The target is a resolvase from Cyanophyceae, possibly a single domain of it.

Target sequence: MLLSVEAVQKYLNRSRASVYRYANTDPDLLTPPYNQTKLNPELRRDKDDALEFRPQEVRRFAEEVLGLHPTIQVQPPEETLTHDLMRQMLQELRAIRQLLEGRE

Starting binder, a 94-residue minibinder: GTWIALTDVNLNGKNLTLLIIFDDDDDDDDDNKVNITQFFIDDDTDKEYKSSSTAPKTYDPDGTTLIIKFTAEVKLDGSPPVVLGITYTQKLPQ

Structure prediction before any mutation:
């Protein structure tokens, strides 16, 4: 999956002009050398082709150059599985308790 | 409207980039639900693993932060499926 300039604008909350300024492009070179202080586009076949970016590169640039904080928290798989099992057990215990109380 | 979020995740020793696409622009007019697409992208090979979810939009007590909590099930090659809990937060403009 590659991201367009517009998708990068929305993610970074920056203008179109800003994204072009961040982009590692050169009027004389179709493919400038990688530059860690810039947003490096994917290889193009032609200078007329639209700029596109790997999601990994956009994430790197946002975090390392712009200092943006992640908006996503991912719970680790082991912790998620444990929580799911505990939730299932509590749900079953609640159901059993409700049945026993209803008999009274 | 559509928007995206990006983060990194490590699953089974693999470094992945998680690209999340939120879409609340559906014709069904459910103001409180968002369609969510997840792409887990292997940083070394660029192989993509896709999943999808729906979730409600919720807000903190002051109404200044949008919170979307959802799960994603992903199956990497050679591994059992994994269920991840994911929380997205967004501070709203004044």
């Amino acid at each position: 999956m590659l991201l367009s300039v517009e998708a990068v604008q929305k993610y970074l909350n920056r203008s179109r002009a800003s994204v072009y300024r961040y982009a590692n492009t050169d009027p004389d070179l179709l493919t400038p050398p990688y530059n860690q202080t810039k947003l490096n586009p994917e290889l193009r076949r032609d200078k007329d082709d639209a700029l596109e970016f790997r999601p990994q590169e956009v994430r790197r640039f946002a975090e390392e150059v712009l200092g943006l904080h992640p908006t996503i928290q991912v719970q680790p798989p082991e912790e998620t599985l444990t929580h799911d099992l505990m939730r299932q057990m509590l749900q079953e215990l609640r159901a059993i308790r409700q049945l026993l109380e209803g008999r009274e | 409207g559509t928007w995206i979020a990006l983060t990194d995740v490590n699953l089974n020793g693999k470094n992945l980039t998680l690209l999340i696409i939120f879409d609340d622009d559906d014709d069904d007019d459910d103001d409180n639900k968002v369609n969510i697409t997840q792409f887990f992208i292997d940083d070394d090979t660029d192989k993509e693993y896709k999943s999808s979810s729906t979730a409600p939009k919720t807000y903190d007590p002051d109404g200044t932060t949008l919170i979307i909590k959802f799960t994603a099930e992903v199956k990497l090659d050679g591994s059992p499926p994994v269920v991840l809990g994911i929380t997205y937060t967004q501070k709203l403009p004044q």

All structures and binding effects described here are computed, and none has been measured.

Q: Does changing the binder's E to L at position 48 improve or worsen predicted binding?

A: It worsens it greatly. In the starting design, E48 lies against the target's M1 and hydrogen-bonds to its backbone. Leucine's side chain cannot make that bond, which may be the cause, but the variant's placement on the target is too uncertain to read new contacts. The starting design remains the incumbent, the best so far and the basis for the next variant.

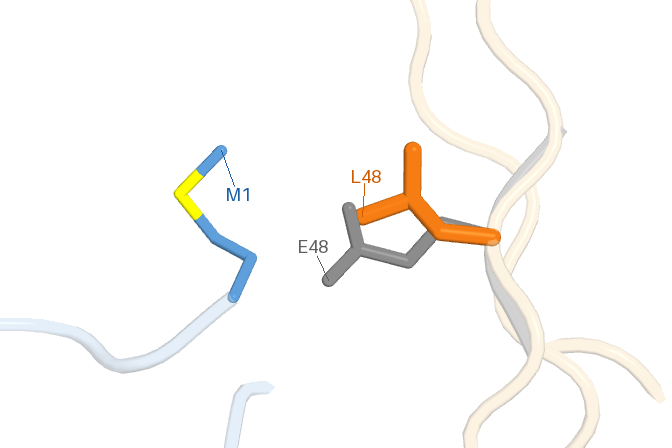
E to L at position 48, overlaid on the earlier design's pose, with the old side chain gray, the new one orange and the target's M1 blue. Each close-up shows one of several predicted models, with close polar atoms joined by dashes; some don't hold up in repeat predictions, and the text doesn't count them.

Q: Would a variant with G to T at position 85 be preferred over the incumbent?

A: Yes, it is predicted to bind better. G85, in the binder's sixth strand, pairs backbone to backbone with the target's Q75. Threonine keeps that pairing and adds side-chain contact with Q75, while the binder's I86 gains contact with the target's V74. Replacing flexible glycine probably also steadies the strand. This variant becomes the incumbent.

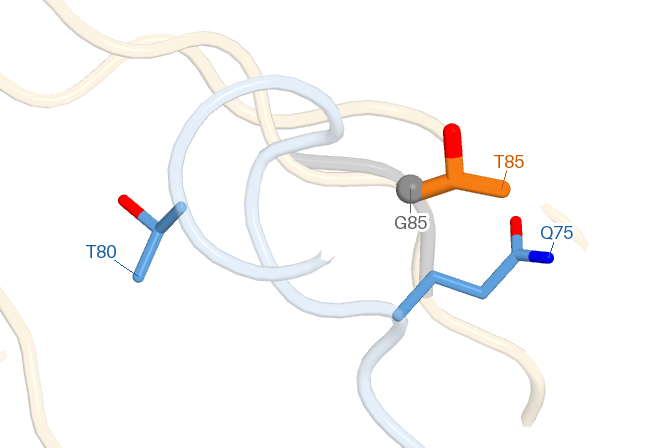
G to T at position 85, with the target's Q75 and T80.

Q: With I to Y at position 4, E to Q at position 48 and I to L at position 86, is the binder stronger or weaker?

A: Much weaker, by prediction. I4 rests on the target's L3 and Y11, whereas the larger tyrosine leaves L3 and meets A7, K10 and Y11. Q48 loses the hydrogen bond to the target's M1 and only grazes it. L86 keeps the target's V74 but gives up I72. Any of these could contribute, and none is kept.

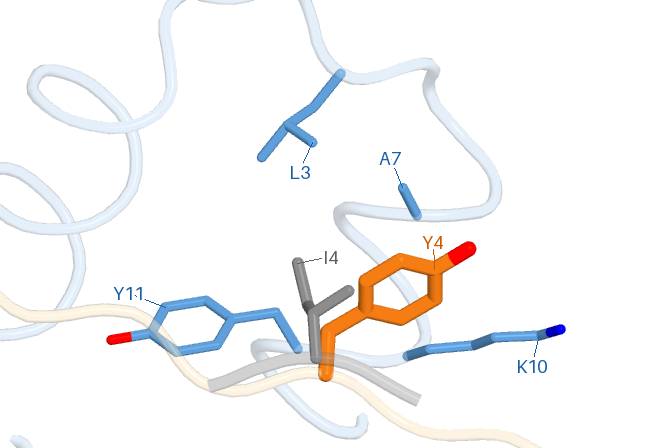
I to Y at position 4, with the target's L3, A7, K10 and Y11.

Q: Any binding penalty from Y to N at position 88?

A: None; the prediction is a bonus. Y88, in the sixth strand, leans on the target's T71 and I72. The smaller asparagine hydrogen-bonds to T71 instead, which suggests that a compact polar partner suits this threonine better than an aromatic ring. Although the binder's V82 loses contact with the target's P77, this variant becomes the incumbent.

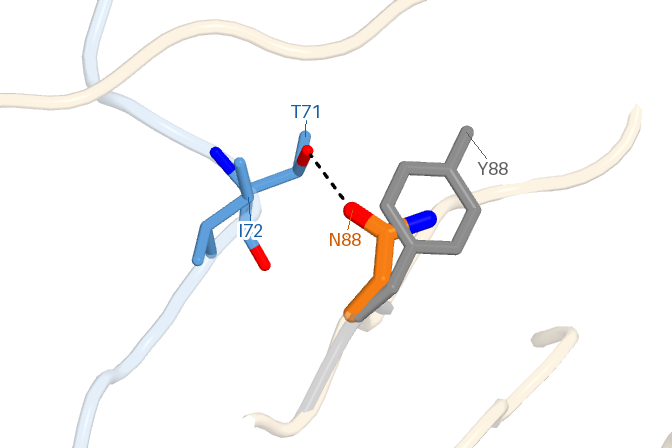
Y to N at position 88, with the target's T71 and I72.

Q: Does Q to I at position 90 damage the interface?

A: Yes, predicted binding suffers badly. Q90, further along the same strand, only brushes the target's T71, and isoleucine makes no lasting contact. Elsewhere, the binder's I4 and L19 lose the target's L3, and its T17 loses Q56. The local contacts do not explain so large a drop, though the binder may sit differently. Q90 stays.

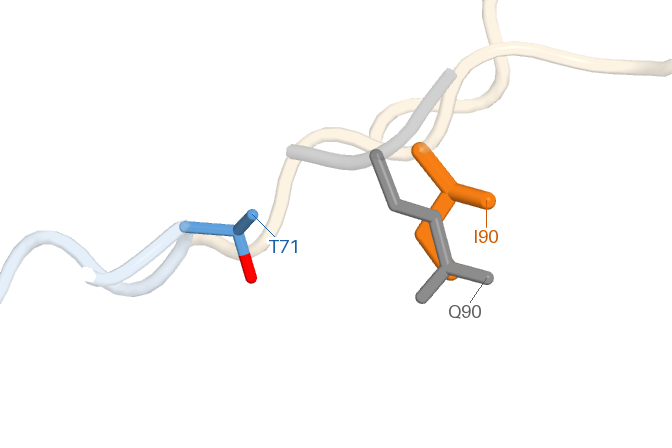
Q to I at position 90, with the target's T71.

Q: Is V to T at position 83 a favourable change?

A: No, it is predicted to be strongly unfavourable. Both side chains, similar in shape, hardly reach the target's P77. Yet the binder's I4 and L19 lose the target's L3, and its D43 loses a salt bridge to the target's R59. The added hydroxyl may disturb the binder's own packing, but that is an inference. V83 stays.

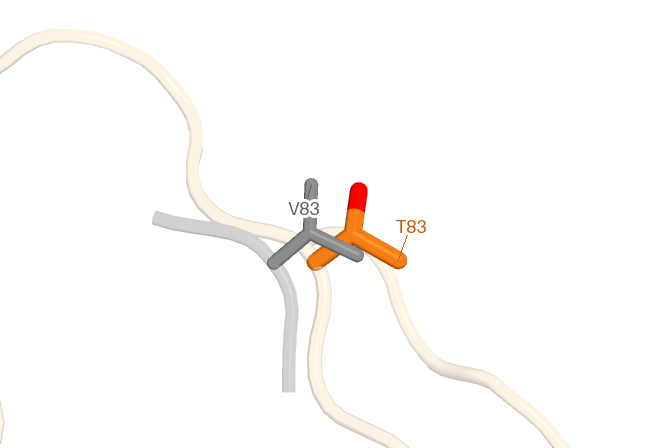
V to T at position 83, with no target residue near enough to draw.

Q: Does D to E at position 42 improve or worsen binding?

A: It sharply worsens predicted binding. D42, in the third strand, makes only glancing contact with the target's Q56, as does glutamate. Some contacts appear elsewhere, but the binder's I4 loses the target's L3. The charge is unchanged, so side-chain length or geometry seems to matter, for reasons the contacts leave unclear. The change is dropped.

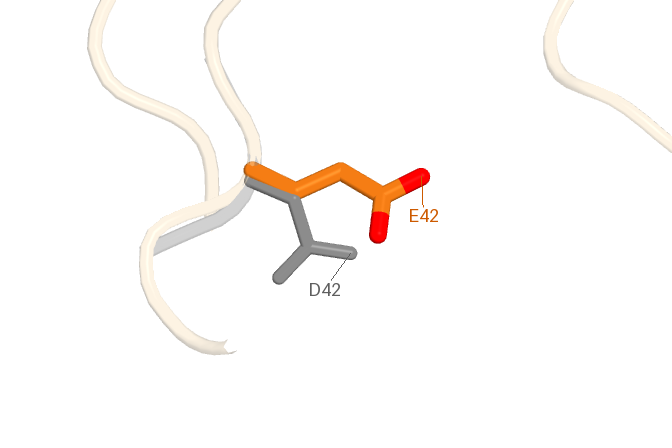
D to E at position 42, with no target residue in range.

Q: Would N to F at position 12 be preferred over the incumbent?

A: No; neither is predicted to bind better. This loop position stays clear of the target with either residue, so the ring apparently finds nothing to bury itself against. The binder's L19 gains contact with the target's M1 without evident benefit, and N12 is retained.

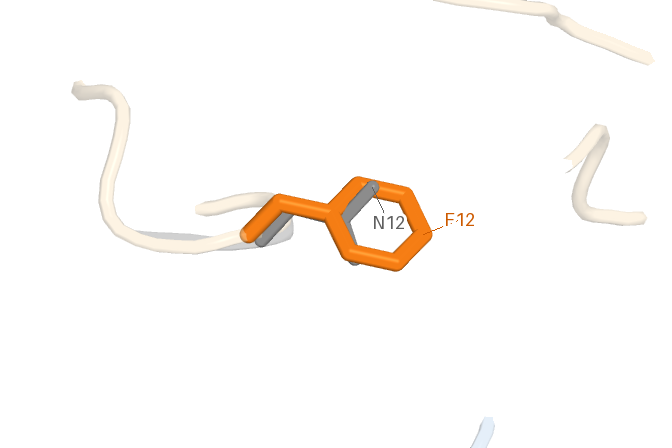
N to F at position 12, with no target residue close enough to show.

Q: Would T to N at position 85 give a stronger or weaker binder?

A: Neither; predicted binding is comparable. Like threonine, asparagine keeps the backbone pairing with the target's Q75 and lies against that residue. The earlier gain over glycine therefore seems to come from having a modest side chain here, rather than from threonine's particular branched shape. The incumbent keeps T85.

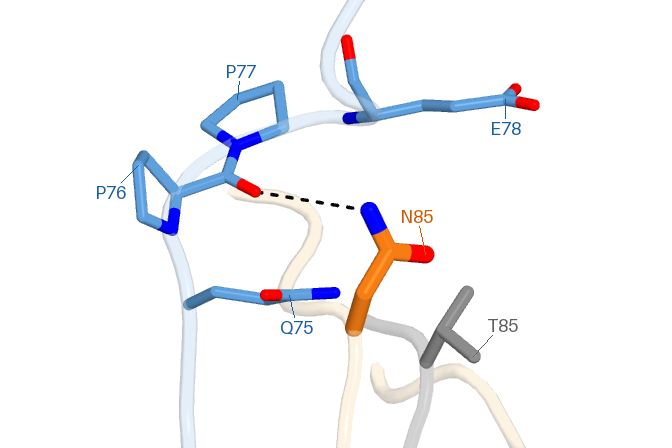
T to N at position 85, with the target's Q75, P76, P77 and E78.

Q: Any binding penalty from D to N at position 42?

A: Yes, a large predicted penalty. Asparagine loses aspartate's faint contact with the target's Q56. The binder's neighbouring D43 gains a hydrogen bond to Q56 but loses its salt bridge to R59, and the binder's I4 leaves the target's L3. Since glutamate also fares badly, aspartate's charge and short reach may both be needed, perhaps to shape the following loop. D42 stays.

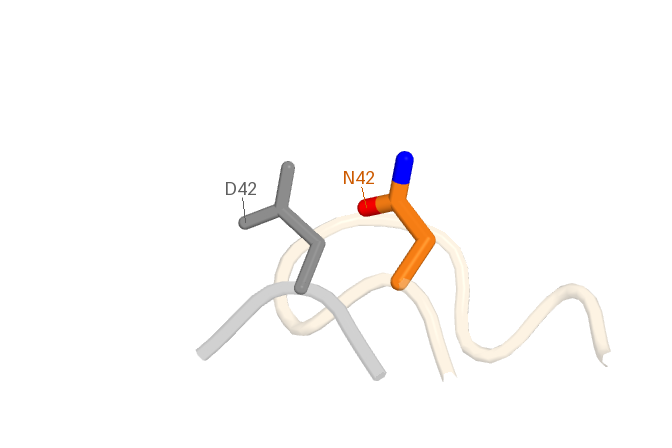
D to N at position 42, with no target residue near enough to appear.

Q: Do F to I at position 39, D to K at position 44 and S to A at position 51 damage the interface?

A: Yes, binding is expected to suffer heavily. I39 still touches the target's M1, as F39 does, and positions 44 and 51 have no persistent target contact before or after. However, the binder's I4 and L19 lose the target's L3, and its D46 loses a hydrogen bond to Q56. The cost cannot be assigned to one change, and all are discarded.

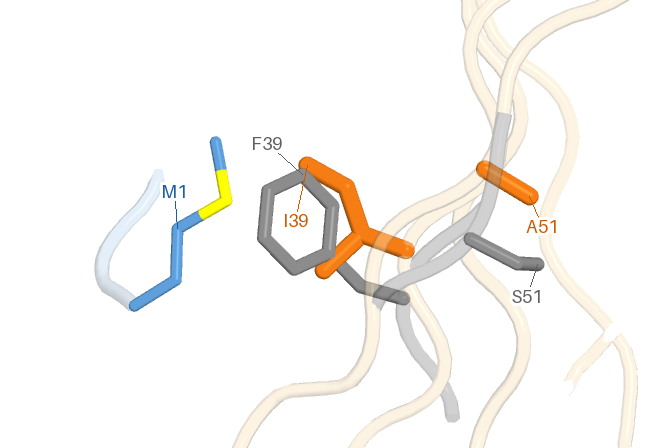
F to I at position 39 and S to A at position 51, with the target's M1.

Q: Are D to A at position 8, I to V at position 20 and T to R at position 37 favourable together?

A: Yes, they are predicted to be favourable. D8, in the first strand, touches the target's R59 but also sits near its negatively charged E63. Alanine keeps the R59 contact and removes the like-charge pairing. V20 meets the target's I72 just as I20 does, and position 37 stays off the interface. The binder's D42 also gains a backbone hydrogen bond to the target's Q56. Relief of repulsion is a plausible reason, but no change is tested alone. All three enter the new incumbent.

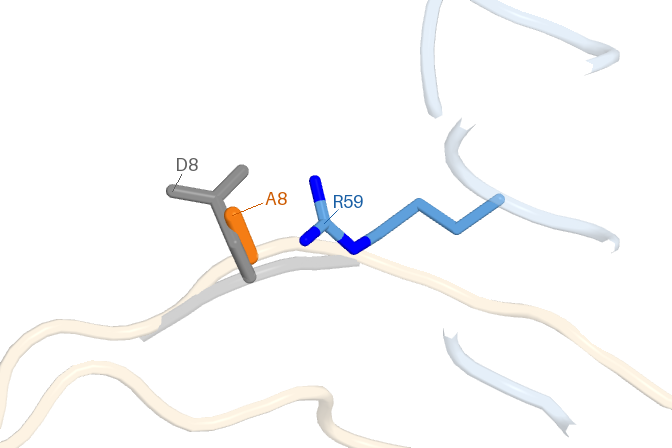
D to A at position 8, with the target's R59.

Q: Does T to I at position 2 improve or worsen binding?

A: Neither; it looks neutral in the prediction. Both residues hydrogen-bond to the target's K10 through the binder's backbone, which probably explains why the side chain matters little. T2 is retained.

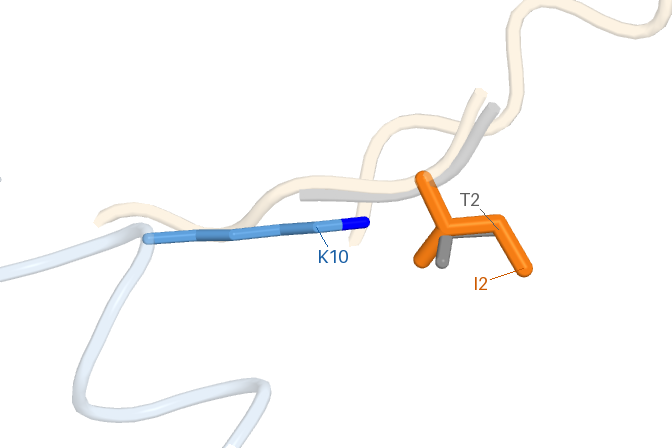
T to I at position 2, with the target's K10.

Q: Would a variant with E to Q at position 48, N to K at position 88 and Q to H at position 90 be preferred?

A: No, the incumbent is predicted to bind better. Q48 touches the target's M1 but again lacks the hydrogen bond to its backbone. K88 still hydrogen-bonds to the target's T71, but rests on T71 where the incumbent's N88 rests on I72. H90 loses the faint T71 contact. The result fits a preference for glutamate at 48 without isolating it, and none of the changes is kept.

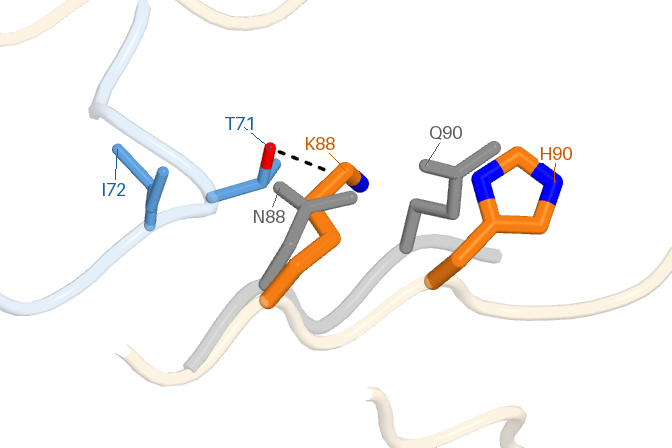
N to K at position 88 and Q to H at position 90, with the target's T71 and I72.

Q: Would A to P at position 8 make the binder stronger or weaker?

A: Weaker, as modelled. Both residues touch the target's R59, while contact with the target's I72 passes from the binder's N88 to I86. Proline restricts the backbone and lacks an amide hydrogen, so it probably fits the first strand poorly, even though it is uncharged like alanine. A8 stays.

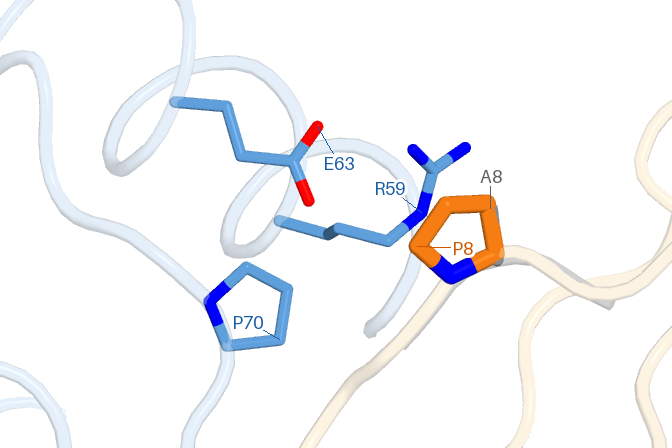
A to P at position 8, with the target's R59, E63 and P70.

Q: Any binding penalty from A to F at position 5?

A: Yes, a penalty is predicted. A5, in the first strand, sits against the target's I72, and so does phenylalanine. Added contacts elsewhere, including the binder's T17 with the target's R59, bring no net benefit. The space may be too tight for a ring, though no lost contact shows this. A5 stays.

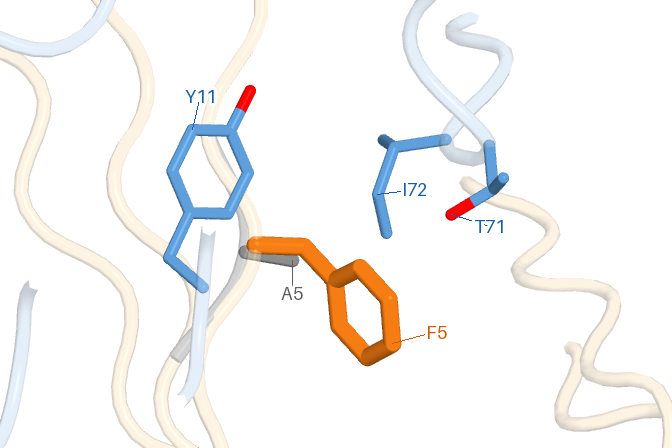
A to F at position 5, with the target's Y11, T71 and I72.

Q: Does L to N at position 11 damage the interface?

A: Yes, predicted binding suffers severely. Neither residue stays in touch with the target, although the binder's T2 loses its hydrogen bond to the target's K10 and its N88 loses I72. Leucine may support the binder's own fold in a way that polar asparagine cannot; the interface contacts alone do not account for the drop. L11 stays.

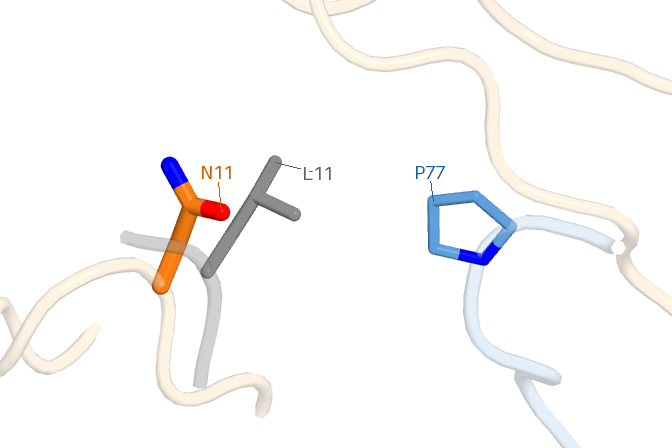
L to N at position 11, with the target's P77.

Q: Is A to I at position 5 a favourable change?

A: No, it is predicted to be unfavourable. Isoleucine keeps alanine's contact with the target's I72, but the binder's L6, L19 and N88 lose the target's P55, L3 and I72, respectively. Together with the phenylalanine result, this suggests that bulk here disturbs the fit. A5 stays.

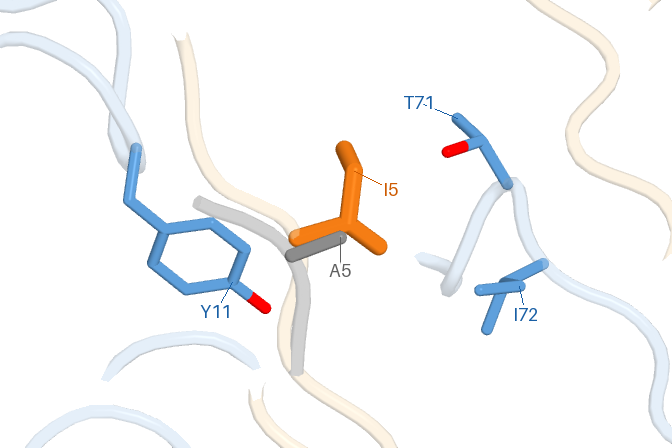
A to I at position 5, with the target's Y11, T71 and I72.

The best design overall carries G to T at position 85, Y to N at position 88, D to A at position 8, I to V at position 20 and T to R at position 37. It is predicted to bind far better than the start, with a confidently modelled interface.

Final sequence: GTWIALTAVNLNGKNLTLLVIFDDDDDDDDDNKVNIRQFFIDDDTDKEYKSSSTAPKTYDPDGTTLIIKFTAEVKLDGSPPVVLTITNTQKLPQ

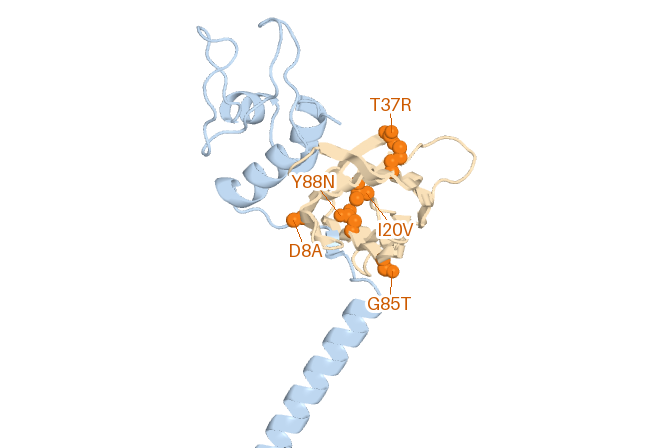
The final complex, with the target pale blue, the binder pale orange and side chains that differ from the start as orange spheres.

Q: What does this target want from a binder?

A: The predictions favour a strand whose backbone, at binder positions 85, 87 and 89, pairs with the target's Q75, Q73 and T71. Threonine or asparagine suits 85, and asparagine at 88 offers T71 a hydrogen bond. Nonpolar L84 and I86 cover the target's V74, while A5 and V20 meet I72, with position 5 best kept small.

The binder's hydrophobic I4, L6 and L19 cover the patch around the target's L3, Y11 and P55, and several of the weakest predicted variants lose contact with L3. Acidic side chains are favoured where they have partners: the binder's D43 with the target's R59, D46 with R54, and E48 with the backbone of M1. At position 8, near the target's E63, alanine appears suitable, though it is introduced only in combination.

The predictions argue against bulk at position 5, proline at 8 and giving up glutamate at 48. They also favour keeping the binder's L11, D42, V83 and Q90, where changes are costly despite little or no direct contact with the target.